# Side-chain replacements in a minibinder against a Cu-Zn superoxide dismutase

The target was the Cu-Zn superoxide dismutase of an unclassified Paenibacillus. Its binding site comprised an exposed strand edge and the neighbouring loops.

Target sequence: MTTTRKLFLCLCLGWTCMGGFDFCVSAQALGNSNQKLALEIPLQNTTGSIIGRAHLSQTAEGVKIRVQAAGLSPGLHGIHFHEKGSCVGPDFTSAGAHFNPFGKQHGLANPLGYHSGDLPNLVVNSEGQANMEMVSKAITLQRDQPGSLIRPEGLSLIIHEQEDDLRTDPTGNSGNRVACGVVK

Starting minibinder, 71 residues: QTGWLTFEYGGFTIRVEVRLDDEVRQIPSRYGPIVLRRRRLSDNEYEYEFRYPPPPNGSASPDVARLRLRR

The binder's second strand paired with target N131, E133 and V135, while a binder loop reached target E163 and D165. All structures and binding changes were predicted computationally, and none was confirmed by measurement. Each design was made from the best so far, termed the baseline, and compared with it.

## 1. F7Y, R25E and S29T

Binder F7 had no steady contact, R25 grazed target S126, and S29 grazed target L76 and E163. The three replacements loosened the predicted grip. T29 rested against target L76, which binder I34 no longer contacted, so the added methyl group may have displaced existing packing.

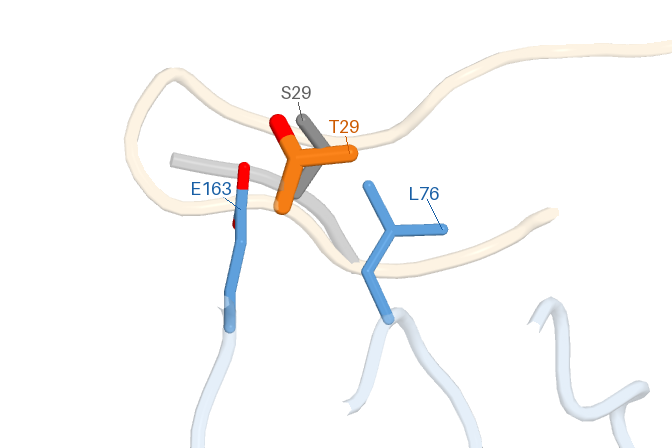
S29T beside target L76 and E163, with the old side chain gray, the new one orange and target residues blue. In every panel, a dashed line is a polar contact in that particular model; the text counts only contacts that most of the models share.

## 2. T13P, V16L and R25E

In the pairing strand, T13 contacted target V135 and V16 contacted target V123 and M132; R25 lay near target S126. Once replaced, they gave neither tighter nor weaker predicted binding, and the baseline stayed. P13 kept the backbone hydrogen bond, presumably through its carbonyl, and L16 preserved the hydrophobic packing. E25 hydrogen-bonded to target S126 without evident net benefit.

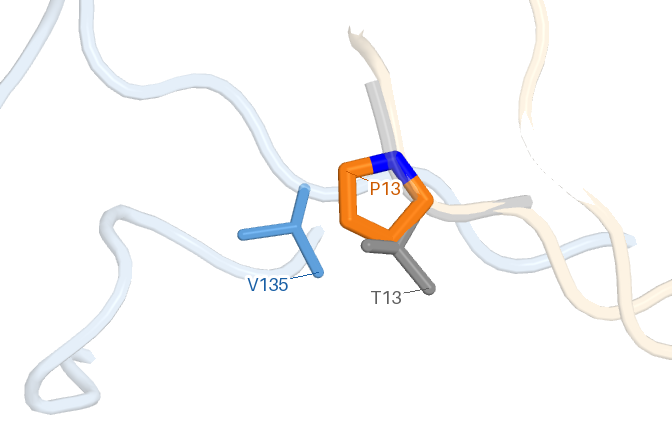
T13P beside target V135.

## 3. F12L, R15A and Y52W

F12 occupied a pocket formed by target L108, Y114, L119, P120, V135 and S136. R15 formed a salt bridge with target E133, and Y52 brushed target L76, N121 and V123. Predicted binding trailed the baseline by a wide margin.

L12 reached the same pocket residues but probably filled the space less well. A15 kept only its backbone bond, and binder R19 lost its salt bridge with target E127. Any of these changes may have contributed.

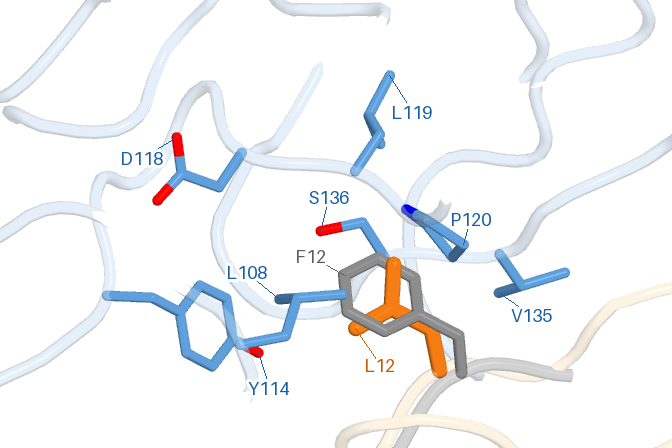
F12L among target L108, Y114, L119 and P120.

## 4. W4Q, F12G and T13Y

W4 lay against target R66, N131 and E133, F12 filled the pocket, and T13 paired with target V135. Carrying these replacements, the binder was severely impaired in predicted binding and could not be reliably placed. Removing two large aromatic side chains plausibly sacrificed too much buried surface.

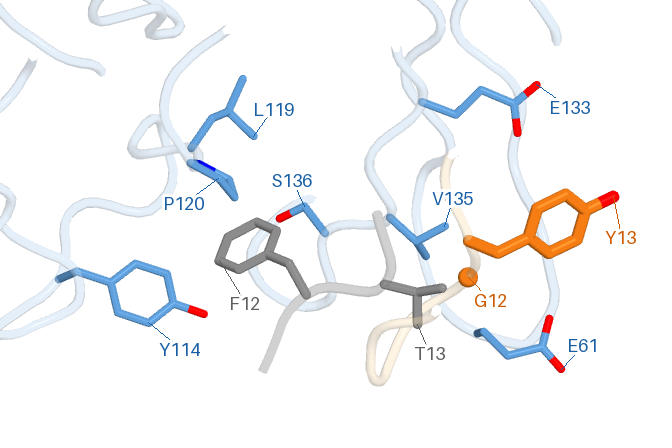
F12G and T13Y overlaid on the baseline pose, near target Y114, P120 and V135.

## 5. F12W, T13R and F50M

F12 and T13 engaged the pocket and target V135, whereas F50 had no stable partner. The replacements had essentially no predicted effect and were not retained. W12 kept the pocket contacts, suggesting room for a larger aromatic ring. R13 lost the backbone bond, and M50 only skimmed target V123.

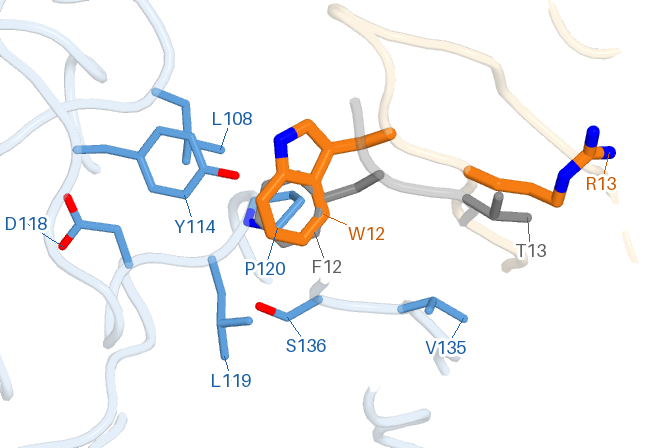
F12W and T13R near target L108, Y114, P120 and V135.

## 6. Y9M, R15Y and E17W

Y9 contacted target L166, while the R15 and E17 side chains made polar bonds to target E133 and N131, respectively. This combination was predicted to be a major loss. Backbone pairing survived, but the salt bridge and side-chain hydrogen bond disappeared, and M9 had no lasting contact. Aromatic bulk apparently could not substitute for polar complementarity, although the loss of Y9 may also have mattered.

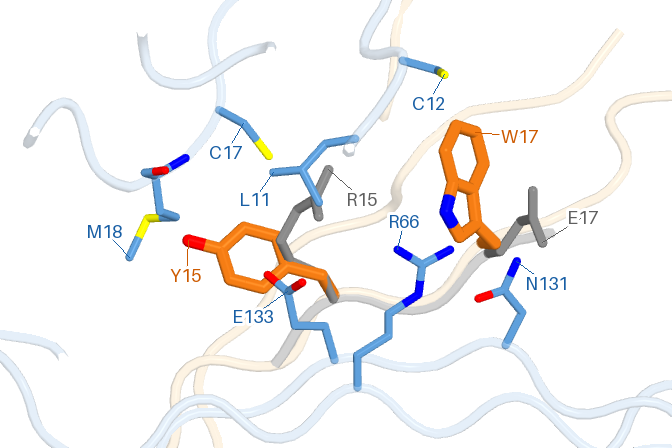
R15Y and E17W near target R66, N131 and E133, with the baseline overlaid on the new pose.

## 7. Y9M, I14D and I27S

Y9 touched target L166, I14 target P120 and M132, and I27 target G75. Altering them greatly loosened the computed grip, and no dependable pose emerged. A carboxylate on the nonpolar surface beneath position 14 was a likely cost, alongside reduced packing elsewhere.

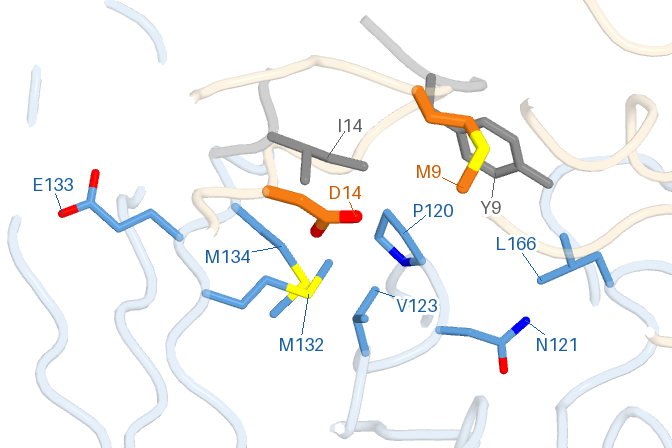
I14D and Y9M overlaid on the baseline pose, near target P120, M132 and L166.

## 8. R19N, S29P and N57Q

R19 formed a salt bridge with target E127; in the loops, S29 grazed target L76 and E163, and N57 contacted target R167. With the replacements introduced, the binder was predicted to be weaker.

The pose shifted, and Q57 met target P111. The salt bridge was lost, as was a backbone bond from binder R30 to target E163. New packing by binder Y31 and P33 seemingly failed to compensate.

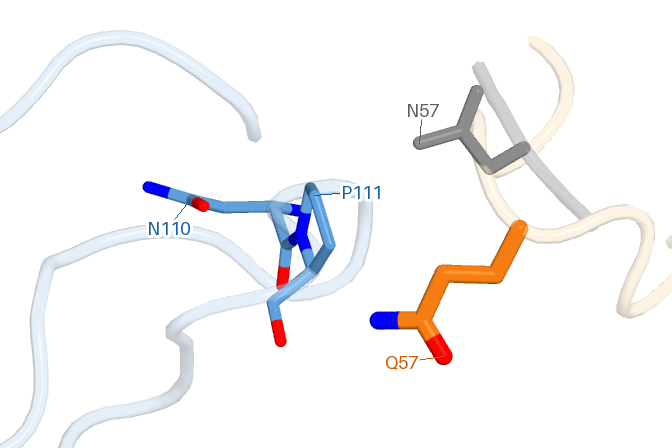
N57Q near target N110 and P111, with the baseline overlaid on the new pose.

## 9. F12K, V16D and S29Y

F12 sat in the pocket, V16 covered target V123 and M132, and S29 bordered target L76. Modelled binding fell far behind the baseline, with no trustworthy placement. Two charges now faced largely hydrophobic surfaces, where shedding their bound water was probably costly.

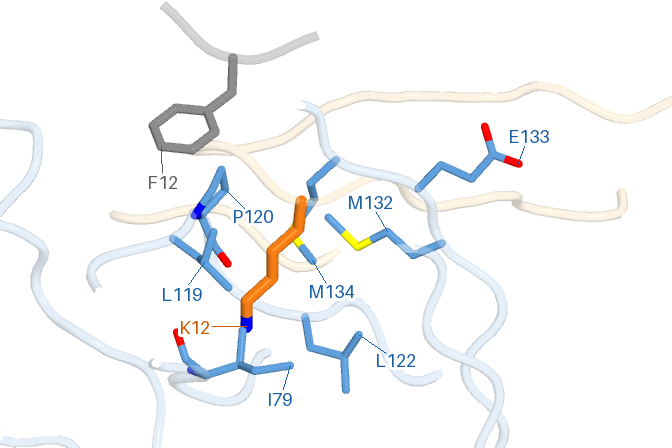
F12K overlaid on the baseline pose, near target L119, P120 and M132.

## 10. P28R, Y31S and I34Q

P28 lightly touched target G75 and L76, Y31 skirted target E163 and D165, and I34 rested on target L76. The variant was impaired in predicted binding.

In a shifted pose, S31 hydrogen-bonded to target E163 and D164, but R28 and Q34 found no steady partners. Binder W4 and I14 also lost some packing, which may have outweighed the polar gains.

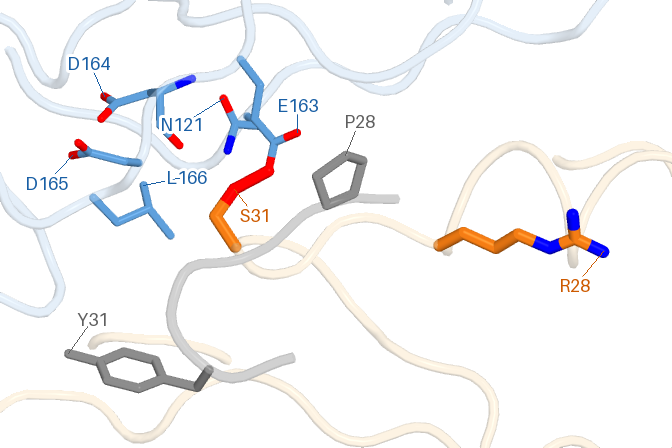
Y31S and P28R near target N121, E163 and D165, with the baseline overlaid on the new pose.

## 11. T13P, V16L and D22R

T13 contacted target V135 and V16 target V123 and M132, while loop residue D22 had no regular partner. The combination was predicted to be favorable and became the baseline.

P13 and L16 preserved their predecessors' contacts, and R22 remained unengaged. Binder R25 gained a salt bridge with target E127, and binder Y52 settled against target L76. Design 2 shared T13P and V16L, so the difference pointed to an indirect effect of D22R, to retaining R25, or to both.

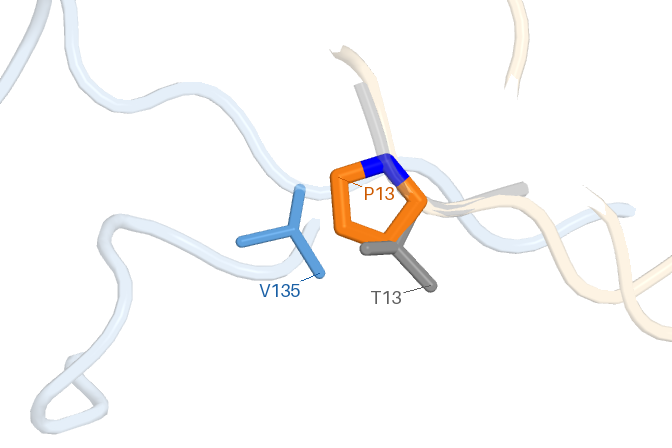
T13P next to target V135.

## 12. I14K, E17K and R25A

I14 covered target P120 and M132, E17 bonded to target N131, and R25 to target S126 and E127. The prediction was a large setback, with no credible pose. As in design 7, a charge at position 14 probably suited the nonpolar surface poorly, though neither design isolated it.

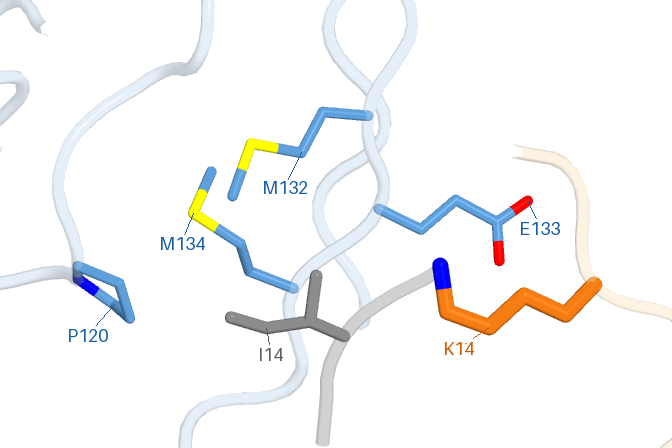
I14K overlaid on the baseline pose, near target P120 and M132.

## 13. F12A, R25Q and P28L

F12 held the pocket, R25 engaged target S126 and E127, and P28 lay on target G75. These replacements sharply loosened the expected grip and left the pose uncertain. Alanine presumably left the pocket mostly empty, and glutamine could not form the salt bridge.

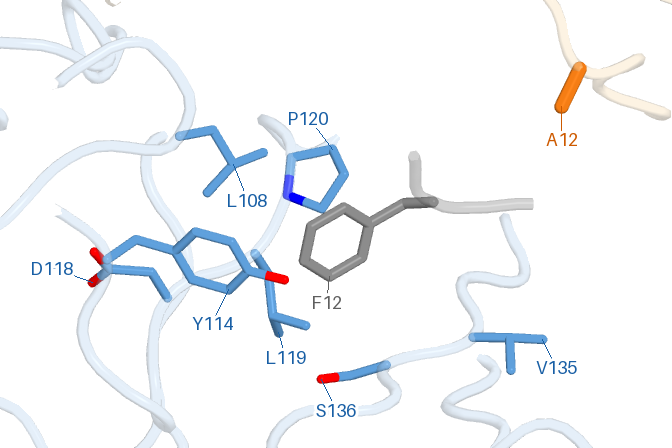
F12A overlaid on the baseline pose, among target L108, Y114, L119 and P120.

## 14. T6P, R25E and D63T

Strand residues T6 and D63 lacked steady contacts, whereas R25 bonded to target S126 and E127. Once they were replaced, the binder was predicted to bind more tightly and became the baseline.

P6 and T63 stayed unengaged, and E25 only brushed target N125 and S126. The pose shifted, however, adding packing of binder W4 against target M132 and E133 and of binder Y9 against target L108. This may have outweighed the lost salt bridge, but the contacts did not reveal which replacement caused it.

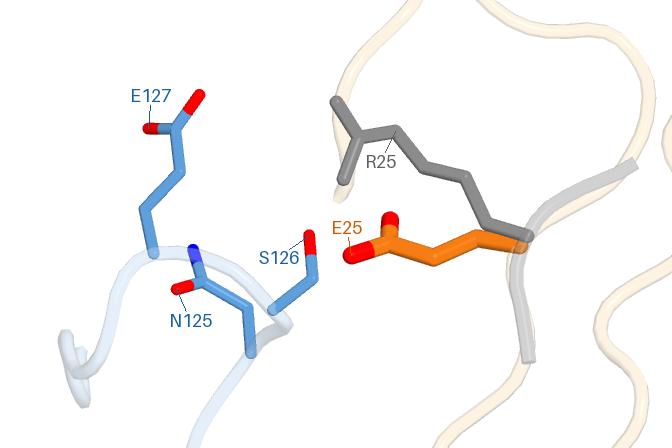
R25E beside target N125, S126 and E127.

## 15. Q1R, Y9Q and E25R

Q1 had no stable partner, Y9 lay against target L108 and L166, and E25 grazed target N125 and S126. Computed binding trailed far behind the baseline. R25 regained the salt bridge with target E127, but Q9 left both leucines for target P120, and binder P28 lost its backbone bond with target L76. These losses apparently mattered more than the restored charge pair.

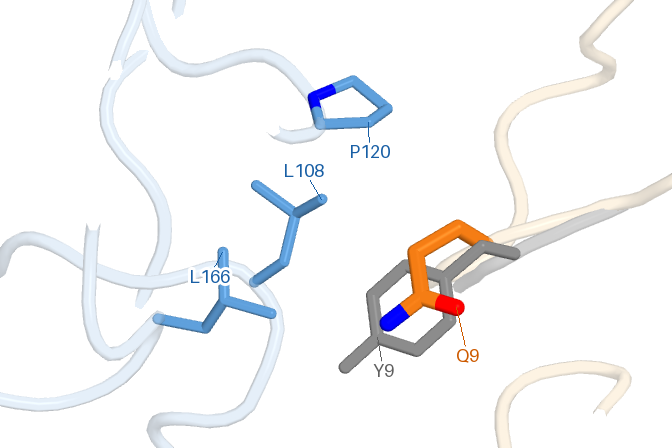
Y9Q near target L108, P120 and L166.

## 16. G11N, R15Q and S29P

G11 made no steady contact, R15 formed the salt bridge with target E133, and S29 now contacted target L76 and hydrogen-bonded to target E163. Carrying these replacements, the binder was greatly impaired in predicted binding.

N11 merely grazed target V135, and Q15 kept the backbone pairing without the salt bridge. P29 lost serine's hydrogen bond, and binder P28 lost its backbone bond to target L76, suggesting that the added proline distorted the loop.

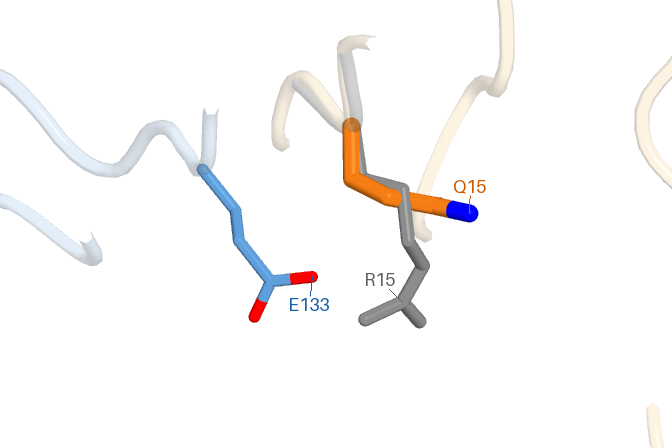
R15Q beside target E133.

## What the predictions favored

The best was design 14, carrying T6P, T13P, V16L, D22R, R25E and D63T. It was predicted to bind far better than the starting binder, with a confidently modelled interface.

Final sequence: QTGWLPFEYGGFPIRLEVRLDREVEQIPSRYGPIVLRRRRLSDNEYEYEFRYPPPPNGSASPTVARLRLRR

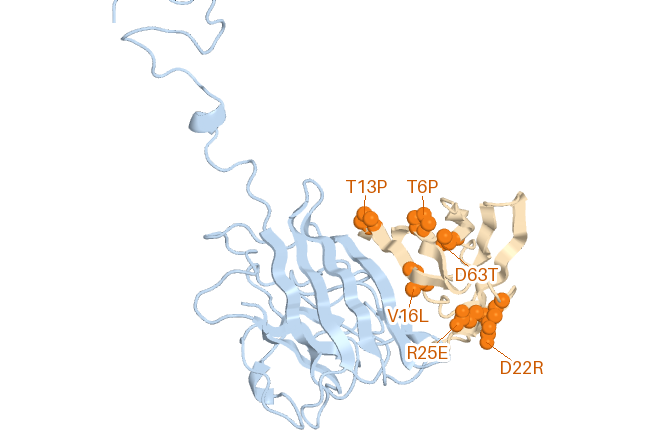
The final complex, with the target pale blue, the binder pale orange and side chains differing from the start as orange spheres.

Because replacements came in groups, preferences at single positions remained inferences. The predictions favored a binder strand paired with target N131, E133 and V135. Its nonpolar side needed an aromatic residue at position 12 for the pocket, and aliphatic residues at 14 and 16 over target P120, V123 and M132. Its polar side matched binder R15, E17 and R19 to target E133, N131 and E127, respectively.

Binder W4 and Y9 added aromatic packing, and binder loop 28–30 held target L76 and E163. Binder position 13 tolerated proline, and the salt bridge from position 25 was dispensable. The predictions disfavored designs that shrank F12, put charges at 12, 14 or 16, replaced Y9 or R15, or introduced proline at 29.